# Designing a minibinder for a DUF343 protein

The target is a DUF343-containing protein from Planctomycetota.

Target sequence: MITPDILPILRCPSNGGQLTLADESLIQRVNQAIRDGNARDQLDERVTDPIEGGLINSPADRLYPIRGGIPTLIVDEAIGLTGISEAE

Starting binder sequence: DNGYSYLLQTIDEEKGEGIFDVRLSKNRKKPFAFKTRIKKYSLIITIDKNGGVEIDAFDKNDNKIKVDDDFDVDVDTKEDNYFYPIFITILLKQ

This is the structural model for those sequences.
Amino acid sequence: MITPDILPILRCPSNGGQLTLADESLIQRVNQAIRDGNARDQLDERVTDPIEGGLINSPADRLYPIRGGIPTLIVDEAIGLTGISEAE
Amino acid sequence: DNGYSYLLQTIDEEKGEGIFDVRLSKNRKKPFAFKTRIKKYSLIITIDKNGGVEIDAFDKNDNKIKVDDDFDVDVDTKEDNYFYPIFITILLKQ
């Protein structure tokens, strides 16, 4: 669980927009999708490693994972959220 | 602190170049790190509370490499009254 309010304001690597911290409920849904084999990155490759947190882009359609306290700010590795929202 | 630190990154995949524009607030008490990618290499960039920069690089198999072996790295850290403006350029050699 990651709730750091002290992280610097990070910008989305694809469009420079603001990112927000995913809440715990979303993290649990993403990790369930990872376990079920239903989480995909932006290259449509299966995401297999669980996350400890995430940064959501402004439209809330993708999440940049946080693992070991380190956000992955890589456009191709962002986890798509649209399919996860529909599966719920 | 009241969080006017930021990071903007620009990646040129064809050149193998990353430019990172960082403004680090002097009120920040803890380092922060982020992961990025240039070509097949993963990079973890860590910025300490005093504006010091450490770069750890990994090949596609997650083997740690020495960043200076494969990249030309330039770090320009300045200081003003409230911030450390930091400009990082990482360019894959040849």

All structures and binding effects here are computed predictions, not experimental findings.

## Round 1: Tyr6His + Phe34Arg

Q: Does Tyr6His + Phe34Arg push the binder's affinity up or down?

A: Sharply down, the prediction says. In the parent, here the starting binder, Tyr6 grazes target Ile9 and Phe34 rests against target Leu73. The variant has no reliable placement on the target. A charged arginine seems a poor partner for leucine, but either substitution could be responsible.

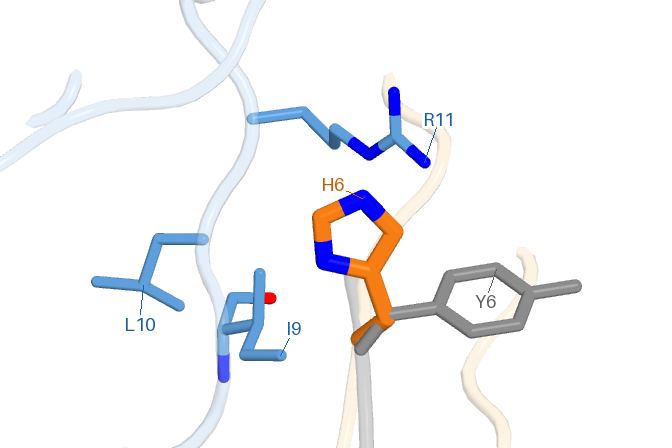
Tyr6His overlaid on the parent's pose near target Ile9, Leu10 and Arg11, with the old side chain gray, the new one orange and target residues blue. Here and below, any dashes link polar atoms that lie close in one sampled model; the text follows the consensus of the predictions, so the two can differ.

## Round 2: Arg37Thr

Q: True or false: Arg37Thr would cost the binder some of its binding.

A: True, and the predicted loss is large. Binder Arg37, on the third strand, lies against target Ile74 and forms a salt bridge with target Glu77. With threonine, no convincing complex emerges, probably because it lacks both arginine's reach and its charge.

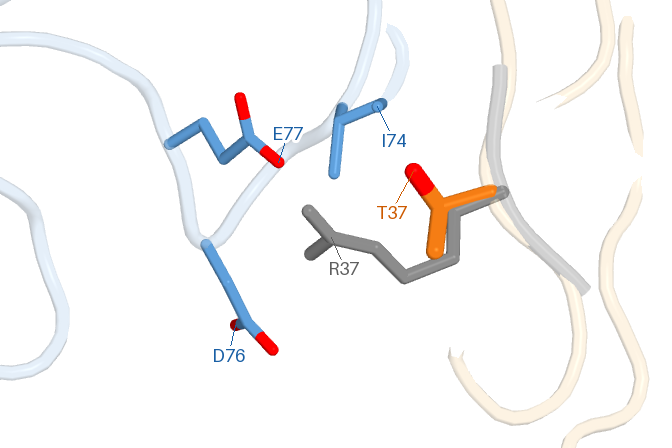
Arg37Thr overlaid on the parent's pose, with target Ile74, Asp76 and Glu77.

## Round 3: Lys35Phe

Q: What does Lys35Phe do to the interaction with the target?

A: It greatly loosens the modelled interaction. Binder Lys35 makes backbone hydrogen bonds with target Pro71 and Leu73 while touching target Thr72 and Ile74. Phenylalanine leaves the binding position uncertain. Its bulky ring may not fit where the two backbones come so close.

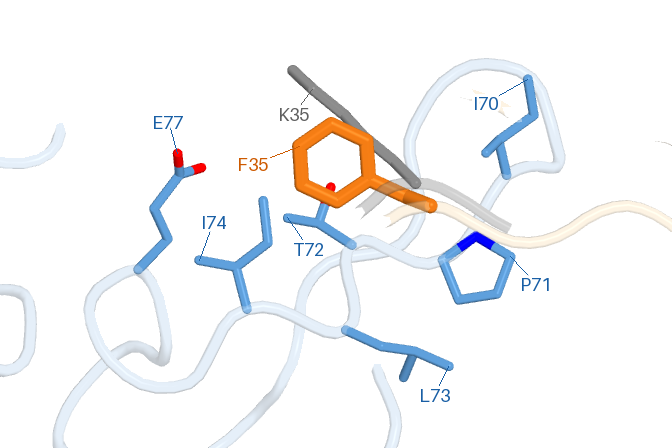
Lys35Phe overlaid on the parent's pose, with target Ile70 through Ile74 and Glu77.

## Round 4: Phe34Ala + Arg37Gln

Q: Suppose we introduce Phe34Ala + Arg37Gln. What happens to binding?

A: Predicted binding decreases steeply, and the variant cannot be docked with confidence. Alanine removes the ring that meets target Leu73, while glutamine removes the charge that pairs with target Glu77. Either loss could matter, and this round cannot separate them.

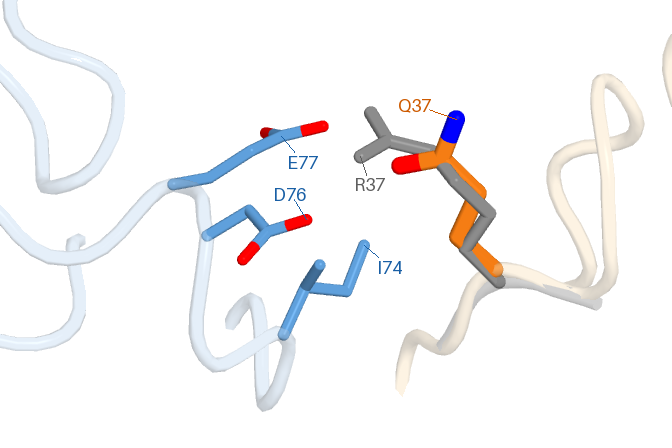
Arg37Gln overlaid on the parent's pose, with target Ile74, Asp76 and Glu77.

## Round 5: Gln9Ile + Lys35Met

Q: Is Gln9Ile + Lys35Met likely to strengthen binding?

A: No, it probably weakens it greatly, and no dependable pose is found. Binder Gln9, on the first strand, touches target Pro13 and hydrogen-bonds to the backbone of target Leu73. An isoleucine side chain cannot make that bond, which may explain the loss, though methionine at binder position 35 could also contribute.

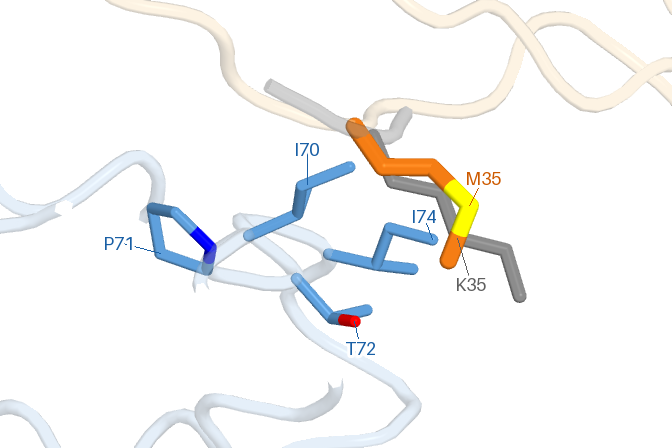
Lys35Met with target Ile70, Pro71, Thr72 and Ile74.

## Round 6: Ser5Tyr + Thr36Leu

Q: Which way does Ser5Tyr + Thr36Leu move affinity, up or down?

A: Down, by prediction. Binder Ser5 sits in a loop against target Pro8 and makes a backbone hydrogen bond with target Ile9. Binder Thr36 only brushes target Leu73 and Ile74. Both replacements are larger and might crowd the interface, but the variant's placement is too uncertain to tell.

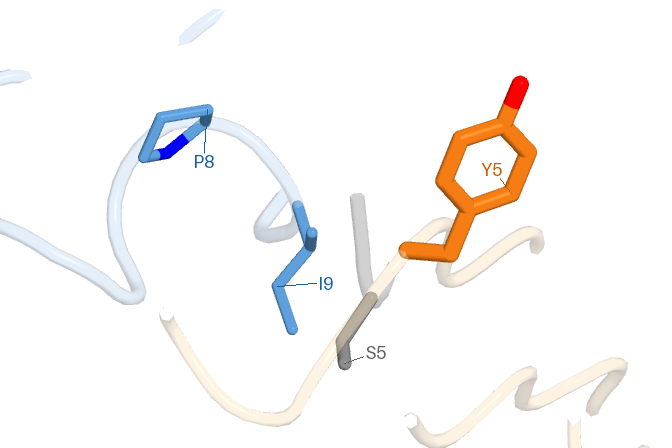
Ser5Tyr with target Pro8 and Ile9.

## Round 7: Ser42Lys + Ile44Leu

Q: True or false: Ser42Lys + Ile44Leu would cost the binder some binding.

A: False; it gains predicted binding. On the binder's fourth strand, Ser42 has no lasting target contact, whereas Lys42 forms a salt bridge with target Glu77. Binder Leu44 meets target Ile70 as isoleucine does, and binder Lys35 now touches it too. Elsewhere, binder Arg28 loses its hydrogen bond to target Ile6, and binder Phe32 leaves target Pro8. The new charge pair is a plausible benefit, although neither substitution is tested alone. This variant becomes the parent.

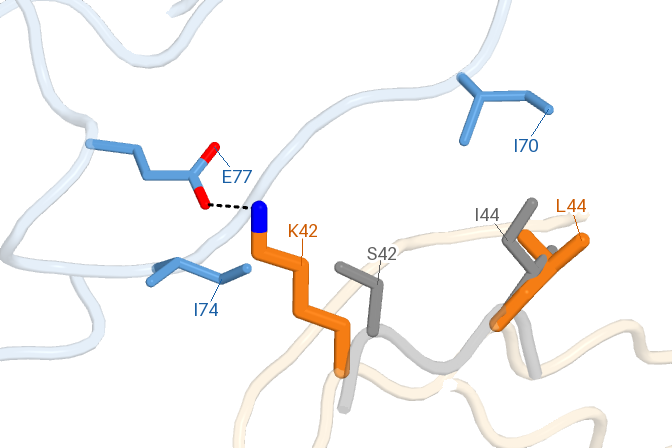
Ser42Lys + Ile44Leu with target Ile70, Ile74 and Glu77.

## Round 8: Leu7Ala + Ala33Tyr

Q: Say what Leu7Ala + Ala33Tyr does to the interaction.

A: It loosens it severely in the model, leaving no trustworthy pose. In the parent, binder Leu7 leans on target Leu10 and makes a backbone hydrogen bond with target Ile9. Binder Ala33 skims target Ile70 and Pro71. The pair may remove useful hydrophobic bulk at one site while crowding the other.

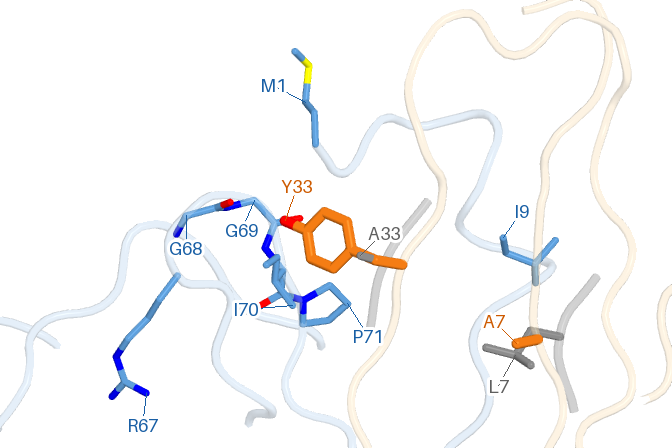
Leu7Ala + Ala33Tyr overlaid on the parent's pose, with target Met1, Ile9 and Arg67 through Pro71.

## Round 9: Ser5Asp + Leu7Ala

Q: What happens to binding with Ser5Asp + Leu7Ala?

A: It is predicted to decrease. Binder Ser5 and Leu7 both make backbone hydrogen bonds with target Ile9, and the variant loses these. Asp5 merely grazes target Pro8 and Ile9, while Ala7 touches target Ile9 but lacks leucine's contact with target Leu10. This nonpolar stretch may be poorly served by an added charge, a shortened side chain, or both.

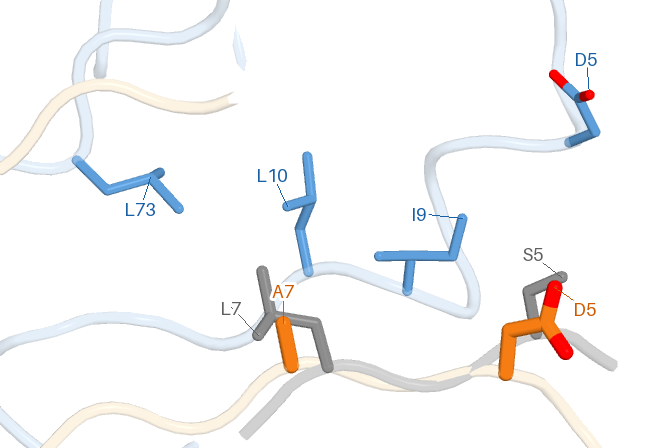
Ser5Asp + Leu7Ala with target Asp5, Ile9, Leu10 and Leu73.

## Round 10: Thr36Ile + Lys42Leu

Q: Is Thr36Ile + Lys42Leu likely to strengthen binding?

A: No, it probably weakens it. Binder Ile36 stays at the fringe of target Leu73 and Ile74, like threonine. Binder Leu42 gives up the salt bridge to target Glu77 for a glancing touch on target Ile74. Binder Arg37 switches from target Asp76, its partner in this parent, to Glu77. Binder Tyr4 gains contact with target Ile9, while binder Lys35 loses target Thr72. One reading is that the acidic pair is better served by two positive side chains than by one.

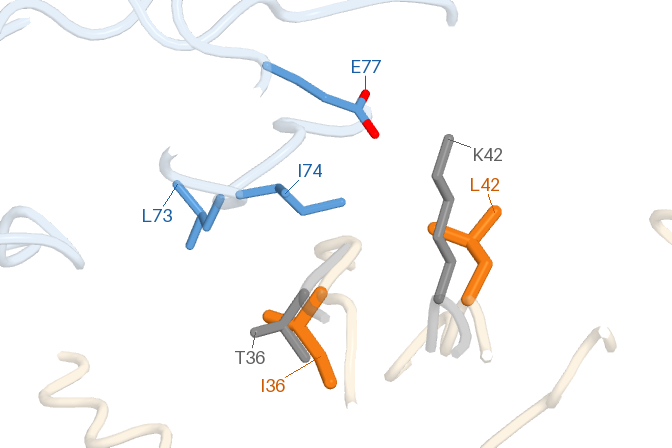
Thr36Ile + Lys42Leu with target Leu73, Ile74 and Glu77.

## Round 11: Tyr6Leu + Arg37His

Q: Would you expect Tyr6Leu + Arg37His to send affinity up or down?

A: Far down, according to the model. In the parent, binder Tyr6 lies against target Ile9, and binder Arg37 contacts target Ile74 and pairs with target Asp76. The variant finds no clear binding position. Histidine, short and mostly uncharged, seems a weak substitute for arginine, though losing the tyrosine may count too.

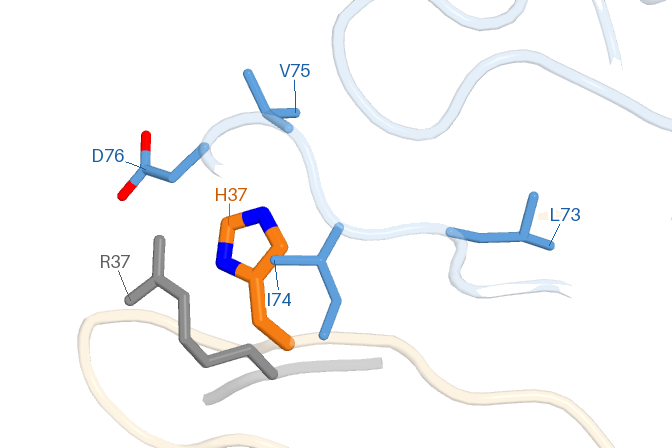
Arg37His with target Leu73, Ile74, Val75 and Asp76.

## Round 12: Phe34Val

Q: True or false: Phe34Val would cost the binder some binding.

A: True; much of the predicted binding is lost. Binder Val34 still touches target Pro71 and Leu73, as phenylalanine does, but the binder shifts, and its Thr36 gains a hydrogen bond to the backbone of target Leu73. The large ring may be needed to seat the binder, which would also fit the losses in the variants carrying Arg34 and Ala34.

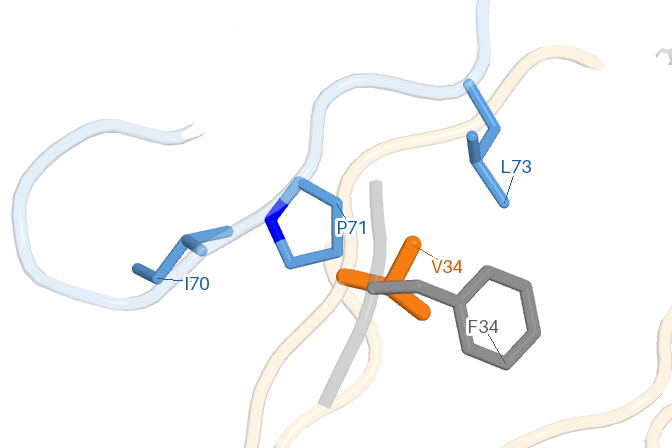
Phe34Val with target Ile70, Pro71 and Leu73.

## Round 13: Leu7Gln + Arg37Val

Q: What does Leu7Gln + Arg37Val do to the interaction?

A: It loosens the predicted interaction. Binder Gln7 loses leucine's backbone bond to target Ile9 and its packing with target Leu10, making only faint contacts with these and with target Arg11 and Leu73. Binder Val37 keeps target Ile74 but cannot pair with target Asp76. Binder Tyr4 gains contact with target Ile9, apparently too little to compensate.

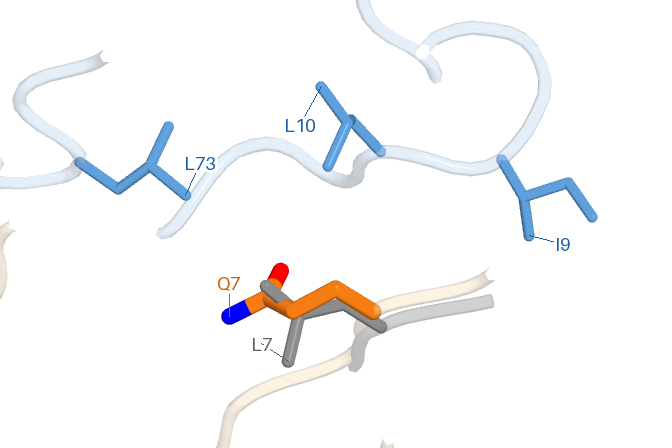
Leu7Gln with target Ile9, Leu10 and Leu73.

## Round 14: Leu8Arg + Lys30Ser

Q: Suppose we introduce Leu8Arg + Lys30Ser. What happens to binding?

A: Predicted binding increases. Binder Arg8 lies against target Arg11, as leucine does. In a binder loop, Lys30 just reaches target Met1, while Ser30 has no consistent contact. These contacts do not explain the gain, and neither substitution can be credited alone. Both pass into the new parent.

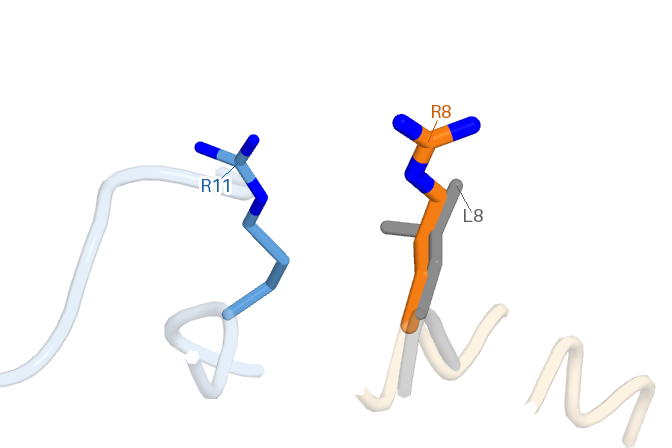
Leu8Arg with target Arg11.

## Round 15: Lys35Ile

Q: Is Lys35Ile likely to strengthen binding?

A: Yes, and the predicted gain is large. Binder Ile35 keeps lysine's backbone bonds to target Pro71 and Leu73 and its packing with target Ile70 and Thr72. Elsewhere, binder Ser5, Leu7 and Leu24 settle against target Ile9, while binder Leu7 leaves target Leu10 and binder Arg8 leaves target Arg11.

Isoleucine is compact, nonpolar and branched near the backbone, a shape that favors strands, so it may steady the backbone pairing. Hydrophobicity alone seems insufficient, since the Phe35 and Met35 variants fare badly, though both come from an earlier parent and Met35 is not tested alone. The Ile35 variant becomes the parent.

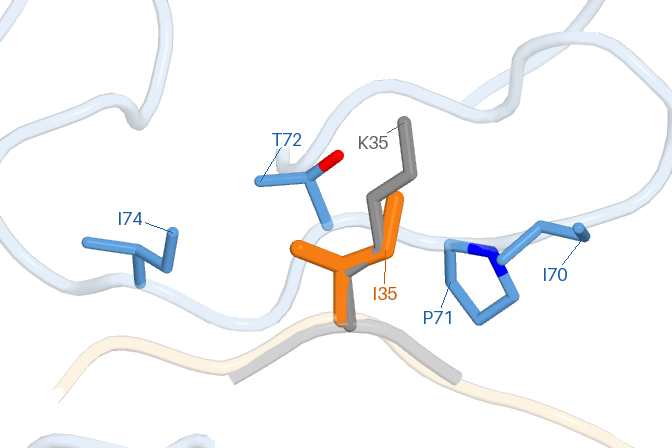
Lys35Ile with target Ile70, Pro71, Thr72 and Ile74.

## Round 16: Arg37Thr + Lys42Ile

Q: Does Arg37Thr + Lys42Ile push affinity up or down?

A: Steeply down, by prediction. In the parent, binder Arg37 touches target Ile74 and pairs with target Asp76 and Glu77, while binder Lys42 also pairs with Glu77. The variant has no reliable pose, plausibly because both positive charges facing this acidic patch are gone.

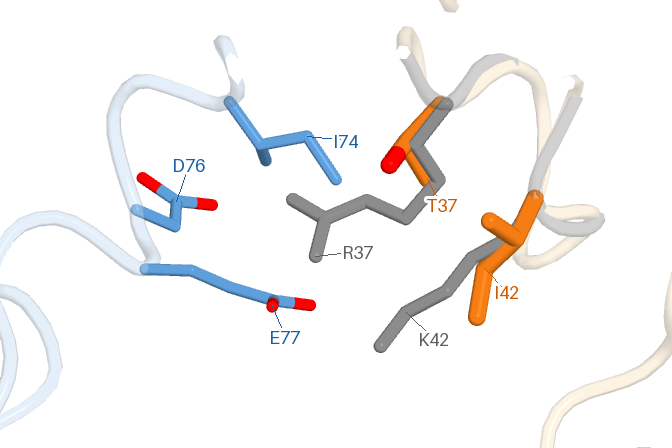
Arg37Thr + Lys42Ile overlaid on the parent's pose, with target Ile74, Asp76 and Glu77.

## The resulting design

The best design is the round 15 variant, carrying Leu8Arg + Lys30Ser + Lys35Ile + Ser42Lys + Ile44Leu. It is predicted to bind far better than the starting binder, with a confidently modelled interface.

Final binder sequence: DNGYSYLRQTIDEEKGEGIFDVRLSKNRKSPFAFITRIKKYKLLITIDKNGGVEIDAFDKNDNKIKVDDDFDVDVDTKEDNYFYPIFITILLKQ

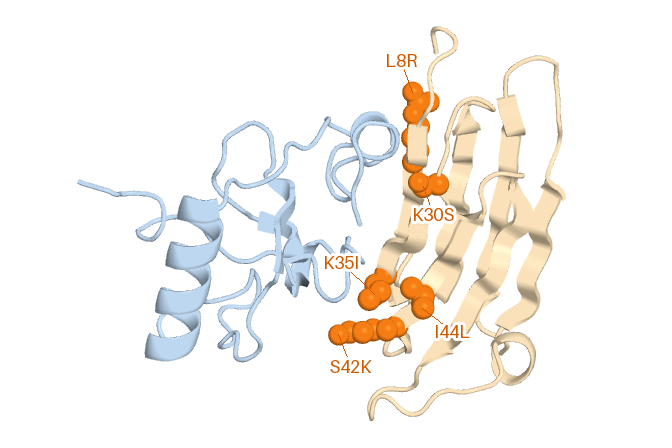
The whole final complex, with the target pale blue, the binder pale orange and the side chains that differ from the start as orange spheres.

## What this target wants from a binder

The predictions favor a strand that pairs with the backbone of target Pro71 and Leu73. On it, the binder does best with a compact, branched isoleucine at 35 and a large phenylalanine at 34. Binder Ala33, Ile35 and Leu44 cover target Ile70 with nonpolar side chains, and the polar Gln9 bonds to the backbone of target Leu73.

Target Asp76 and Glu77 appear to want long, positive partners, supplied by binder Arg37 and Lys42. Around target Ile9, the favored design has a small Ser5 and hydrophobic Leu7, Leu24 and Phe32, the last also reaching target Ile6 and Leu10.

The predictions argue against threonine at binder position 37, valine at 34 and phenylalanine at 35, each costly on its own. Variants that remove the charge at 42 or replace residues 5, 6, 7, 9, 33 or 36 also fare worse, but only in pairs, so those cautions are less certain.